Student: What is the starting design, and how does it sit on its target?

The target is a tail assembly chaperone: MAIQRIIIDVAMLDGTEHTGLVITTADRMQLAATARRHKWGTLQDDPDRSLTFLAWCAMRRLGLFAGTWDDFVNQSETITAPETEDVDPTRPAIPAG

The starting minibinder is: MAEEITEEELKGLSPEFQKTVRRFLKIMERAERGEGVSRSELFAAAERLVDAFAKSDGDDDAEEDVFMRAMLRFAARIERQ

Modelled complex:
């Protein structure tokens, strides 16, 4: 079974870094609504903007950033999302019954 | 906790979005009082808010900020239930 989490790392222009930000359903709902409103298209159409927006949502939710979307765009340097990882690879594989 | 959405902020929203935000807040308040709001009802309220925001012809940071704060309140409620 593959349970996938979207994890985002953020580097800000002021030098601060935030790693391991887990994206929630609420974050994704905010992106979907905003993308519809502004006609941004899908994640495939503009992955950098979508990832940046998800990072902003997560940082607002976690209390790590208090500014607007425009503030975040102007103050963030790098947003990276490592490939989605499956279950911890050190666990033994368990055959399906 | 999410910052509380003020009456002044509500009055600044487009009429249709304001109506939806007010309905959403009433549902969140009922849930916070323990009045038997299910997860399905919470998600339905959030979906209506999302749809209203996406369709709103407002184009300023104030509507986006209110939407963000409303969704943070929803996220906090869902985590408790």
């Amino acid at each position: 079974m593959a349970i996938q989490r979207i994890i985002i790392d953020v580097a800000m222009l002021d030098g601060t870094e935030h790693t391991g930000l887990v994206i929630t359903t609420a974050d994704r709902m905010q992106l979907a609504a905003t993308a519809r409103r502004h006609k941004w298209g899908t994640l495939q159409d503009d992955p950098d903007r979508s990832l940046t927006f998800l990072a902003w949502c997560a940082m607002r939710r976690l209390g790590l950033f208090a500014g607007t979307w425009d503030d975040f765009v102007n103050q963030s340097e790098t947003i990276t999302a490592p490939e989605t990882e499956d279950v911890d690879p050190t666990r033994p594989a368990i055959p399906a019954g | 906790m999410a910052e509380e959405i003020t009456e002044e902020e509500l009055k600044g929203l487009s009429p249709e979005f304001q109506k939806t935000v007010r309905r959403f807040l009433k549902i969140m308040e009922r849930a916070e009082r323990g009045e038997g709001v299910s997860r399905s009802e919470l998600f339905a309220a959030a979906e209506r808010l999302v749809d209203a925001f996406a369709k709103s012809d407002g184009d300023d940071d104030a509507e986006e900020d209110v939407f963000m704060r409303a969704m943070l309140r929803f996220a906090a409620r869902i985590e408790r239930q």

Tutor: Binder helices 3 and 4 lie against a largely helical site. The binder's V50, F53, F67 and M71 cover a patch around target M29, Q30 and A33, while its D51 and E63 form salt bridges with target R36 and R37. Every structure and change in binding here is computed, not measured.

Student: Does F53->V hurt or help binding?

Tutor: It hurts badly, by prediction. Binder F53 rests against target A33, T34 and R37, with a backbone hydrogen bond to R37. With valine no reliable pose emerges, suggesting it is too short to fill that space.

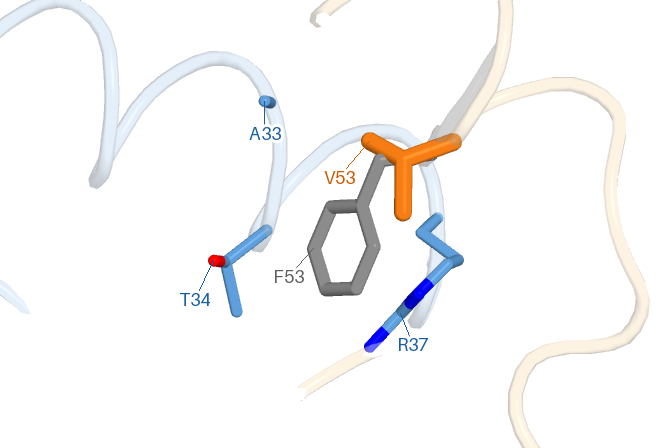
F53->V beside target A33, T34 and R37, with the old side chain gray, the new one orange and target residues blue. In every panel, a dashed line is a polar contact in that particular model; only those that persist from model to model count as bonds in the text.

Student: Would I regret ordering F53->H + E63->R + D65->N + M71->G?

Tutor: Probably; predicted binding is far worse, with no dependable pose. Arginine replaces an acid paired with target R37, and glycine removes a side chain covering target M29 and Q30. Either could hurt, as could histidine.

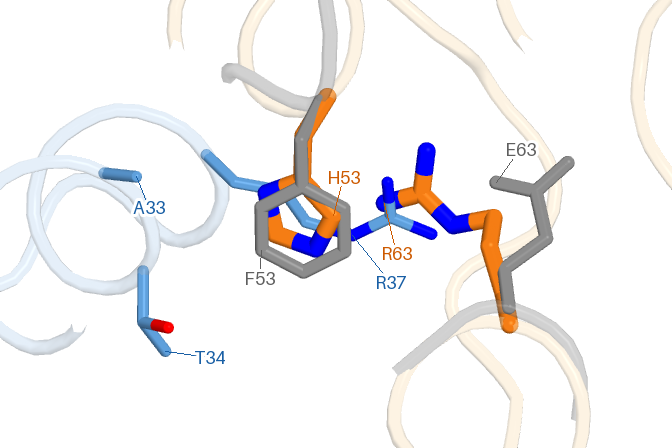
F53->H + E63->R overlaid on the earlier pose, near target A33, T34 and R37.

Student: What does D57->A + D65->E do to target engagement?

Tutor: Probably much stronger engagement, making this the best design so far. Neither aspartate had a steady contact, nor does the alanine, but the longer E65 reaches target R60 for a salt bridge. Binder D60 also pairs with target R37. These bridges plausibly help, though neither mutation is tested alone.

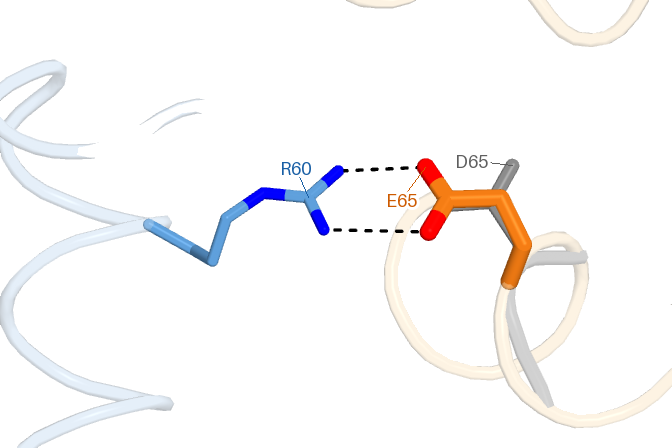
D65->E with target R60.

Student: Would F43->I + D51->L + E63->Y + M68->E bind less well than that design?

Tutor: Yes, far less well in the prediction, which finds no convincing pose. The acids pairing with target R36 and R37 both disappear, and a charge replaces the methionine against target W56 and C57.

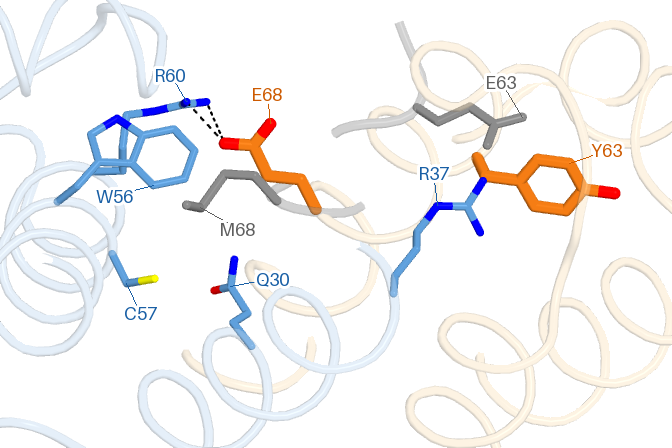
M68->E + E63->Y with target Q30, R37, W56, C57 and R60.

Student: Does F67->L + F74->R make a stronger or weaker binder?

Tutor: Much weaker, as modelled, with no settled pose. Binder F67 lay against target Q30 and A33, and F74 against target A26. Losing both rings may strip away too much nonpolar contact.

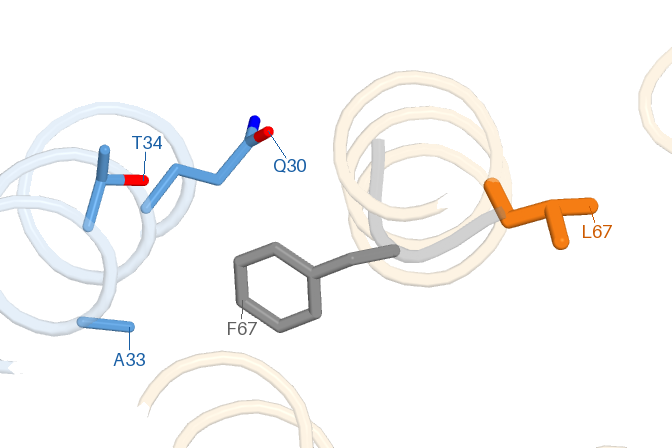
F67->L overlaid on the earlier pose, near target Q30, A33 and T34.

Student: Does S56->I help or hurt?

Tutor: It is predicted to hurt greatly. Serine only grazes target R37. Isoleucine presses against it, and although binder E64 gains a bridge to R37, binder D60 loses its own and F53 loses its backbone hydrogen bond. The added bulk seems to disturb this network.

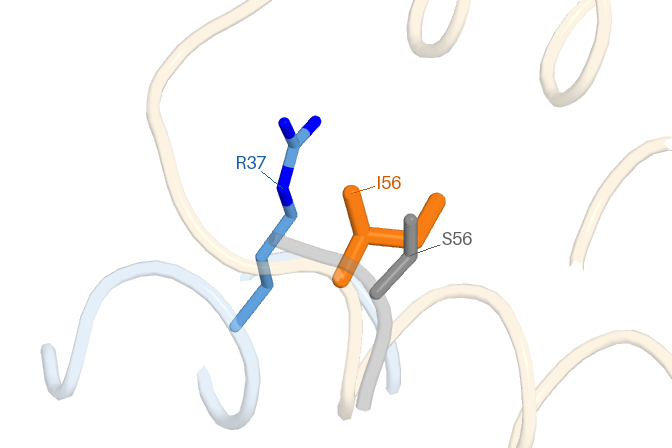
S56->I beside target R37.

Student: Is S56->L + F67->Y + M68->L + L72->Q an order I'd regret?

Tutor: Probably; computed binding falls steeply and the pose is uncertain. Position 56 again gains bulk, while three helix 4 residues contacting target Q30, W56 or R61 change. The blame can't be apportioned.

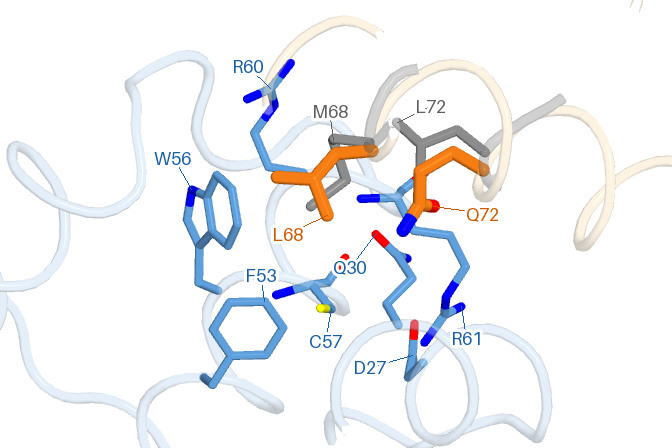
L72->Q + M68->L overlaid on the earlier pose, near target Q30, W56, R60 and R61.

Student: What would V50->A + F67->N + M68->H + L72->S mean for engagement?

Tutor: Probably far weaker engagement. Histidine hydrogen-bonds to target Q30 but loses methionine's contact with target W56. The other three new side chains merely brush the target, so thinner packing is a likely cause.

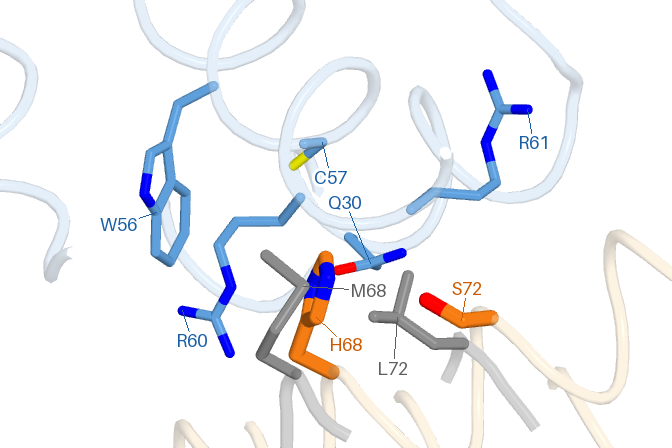
M68->H + L72->S with target Q30, W56, C57, R60 and R61.

Student: Would E47->D + D59->N bind less well than the best design so far?

Tutor: No, about as well, by prediction, so it isn't kept. Before and after, these positions only skim target M29 and R37, respectively.

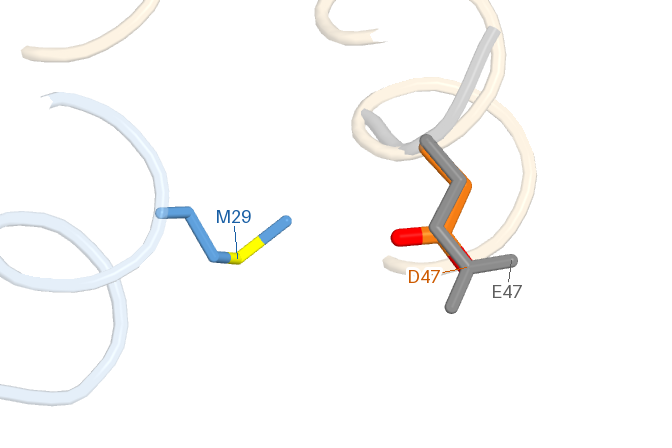
E47->D near target M29.

Student: Is R39->S + R69->S stronger or weaker?

Tutor: Weaker, as modelled. Binder R39 hardly meets the target, and R69 sits near target R60, a like charge. Neither serine makes steady contact. Removing repulsion ought to help, so the contacts don't explain this.

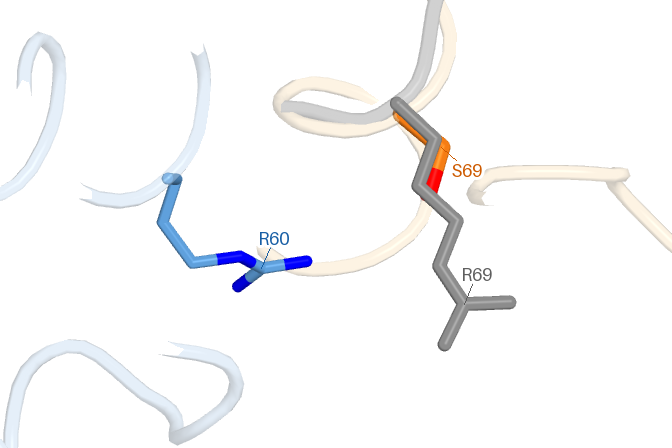
R69->S near target R60.

Student: Does F53->Y + A54->E + D59->L + F67->I hurt or help?

Tutor: Neither, in the prediction, and it isn't carried forward. Tyrosine keeps the backbone bond to target R37. Binder E54 gains a bridge to target R36 as D51 loses one, and I67 makes less contact than phenylalanine. Gains and losses may cancel.

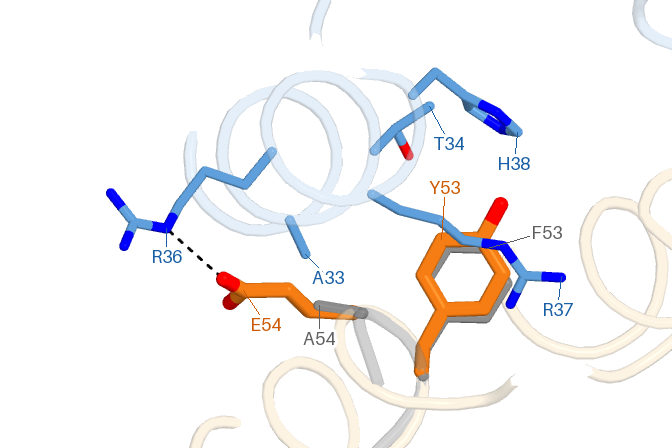
F53->Y + A54->E with target A33, T34, R36, R37 and H38.

Student: Would I regret ordering E64->L?

Tutor: No, it improves predicted binding and becomes the best design so far. Glutamate only brushed target H38. Leucine nestles against the target's own F53, W56 and W69, an aromatic patch that should suit a nonpolar side chain better than a charge.

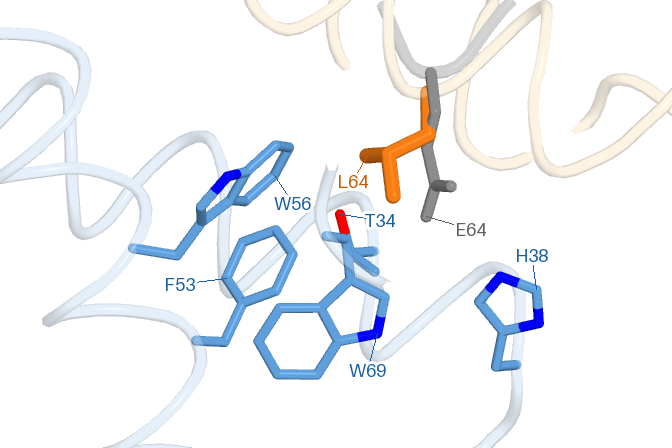
E64->L with target H38, F53, W56 and W69.

Student: How does E47->I + D60->Y + M68->W + F74->K affect engagement?

Tutor: Expect much weaker engagement, with no trustworthy pose. Binder D60 gives up the charge that paired with target R37, tryptophan may crowd target Q30 and W56, and lysine replaces a ring lying on target A26 and M29.

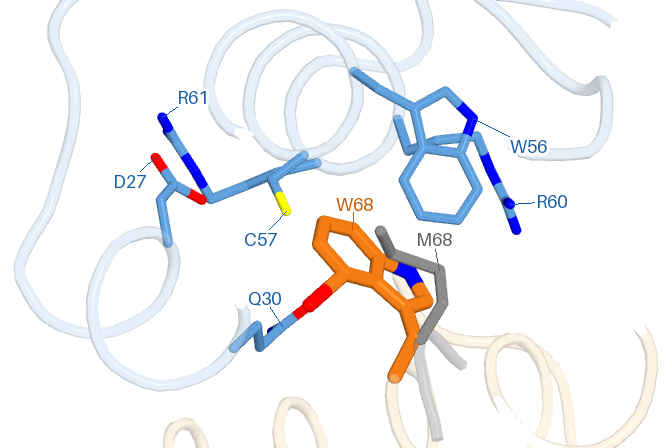
M68->W with target Q30, W56, C57 and R60.

Student: Would E65->D + M71->I bind less well than the best design so far?

Tutor: Yes, far less well, as computed. Aspartate still bridges to target R60, and isoleucine keeps target M29 and Q30 while adding A26. But binder V50, A54 and L72 each lose a contact, so the shorter acid or the branched isoleucine may shift how the helices sit.

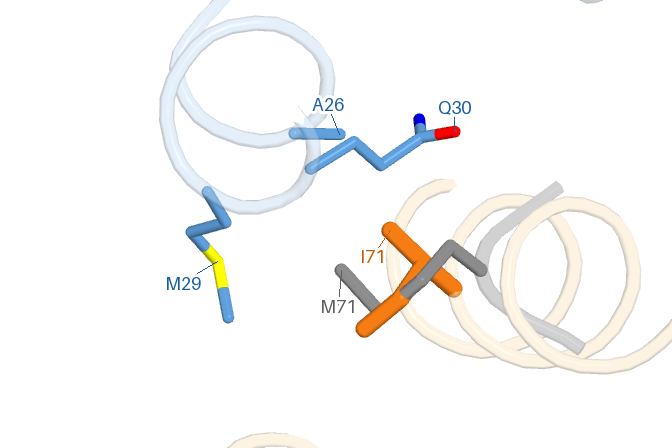
M71->I with target A26, M29 and Q30.

Student: Would you call V50->A + F53->Y + M68->N + R69->L stronger or weaker?

Tutor: Stronger, by prediction, and this mutant becomes the best design so far. Asparagine hydrogen-bonds to target Q30 and R60 while still touching W56, and leucine removes the like charge near R60. Tyrosine preserves phenylalanine's contacts, though alanine packs less than valine. The new bonds may outweigh that loss, but no mutation is isolated.

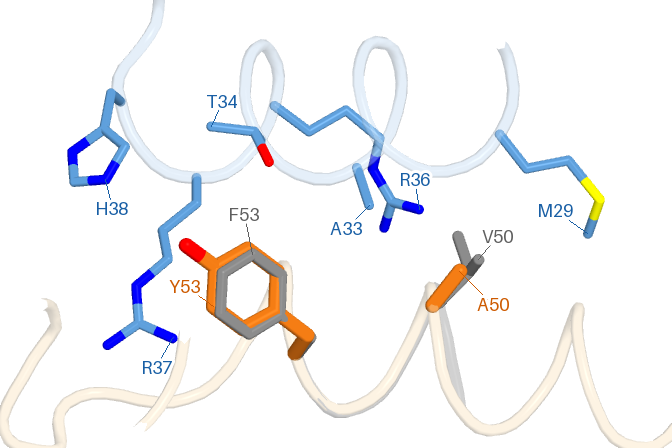
F53->Y + V50->A with target M29, A33, T34 and R37.

Student: Does Y53->F + D60->Q + L64->A + L72->P help or hurt?

Tutor: It hurts severely in the model. Phenylalanine keeps tyrosine's contacts, but glutamine loses the bridge to target R37 and alanine leaves the aromatic patch. Proline loses contact with target R60 and may distort helix 4.

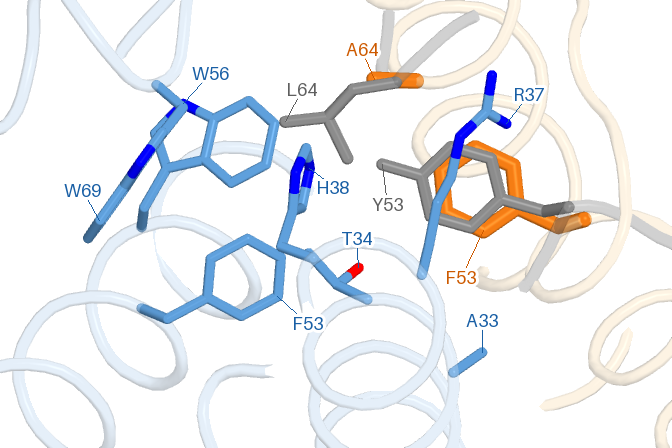
Y53->F + L64->A with target A33, R37, F53, W56 and W69.

Student: Would I regret ordering A46->W + A54->R + D60->E + M71->F?

Tutor: Probably; predicted binding is much worse. Tryptophan adds little contact, and phenylalanine loses target M29. Arginine sits against target R36, whose bridge to binder D51 disappears, and E60 fails to keep the bridge to target R37. Those lost charge pairs may matter.

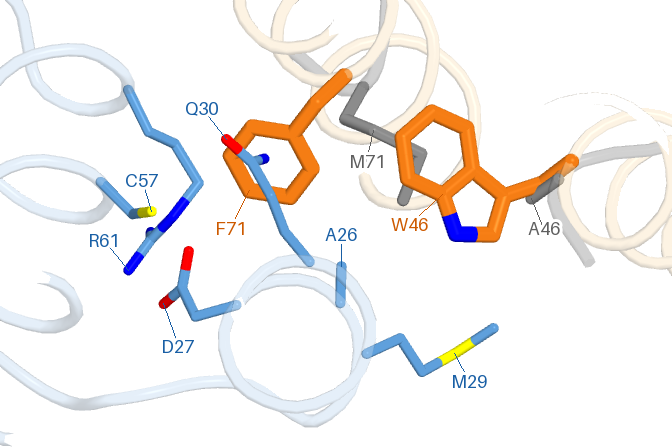
M71->F + A46->W with target A26, M29 and Q30.

Student: Which design is best overall?

Tutor: The one carrying V50->A + F53->Y + D57->A + E64->L + D65->E + M68->N + R69->L. It has a confidently modelled interface and is predicted to bind far better than the starting design.

Its sequence is: MAEEITEEELKGLSPEFQKTVRRFLKIMERAERGEGVSRSELFAAAERLADAYAKSAGDDDAELEVFNLAMLRFAARIERQ

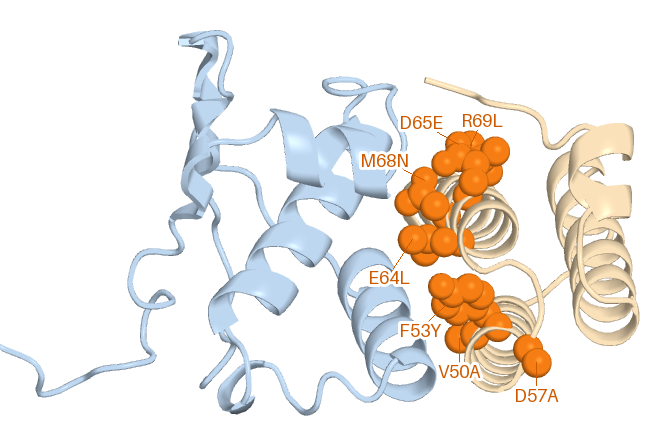
The final complex, with the target pale blue, the binder pale orange and side chains that differ from the start as orange spheres.

Student: So what does this target want from a binder?

Tutor: The predictions favor acids facing its arginines: binder D51 for target R36, D60 and E63 for R37, and E65 for R60. They favor phenylalanine or tyrosine at binder position 53, against target A33, T34 and R37, and leucine at 64, against target F53, W56 and W69. Binder F67, M71, L72 and F74 supply further nonpolar contact, while 68 accommodates methionine for packing or asparagine for hydrogen bonds. Support for most of these comes from grouped mutations.

The clearest things to avoid, by prediction, are valine at binder position 53 and isoleucine at 56, beside target R37. More tentatively, avoid breaking the salt bridges or thinning the packing along helix 4.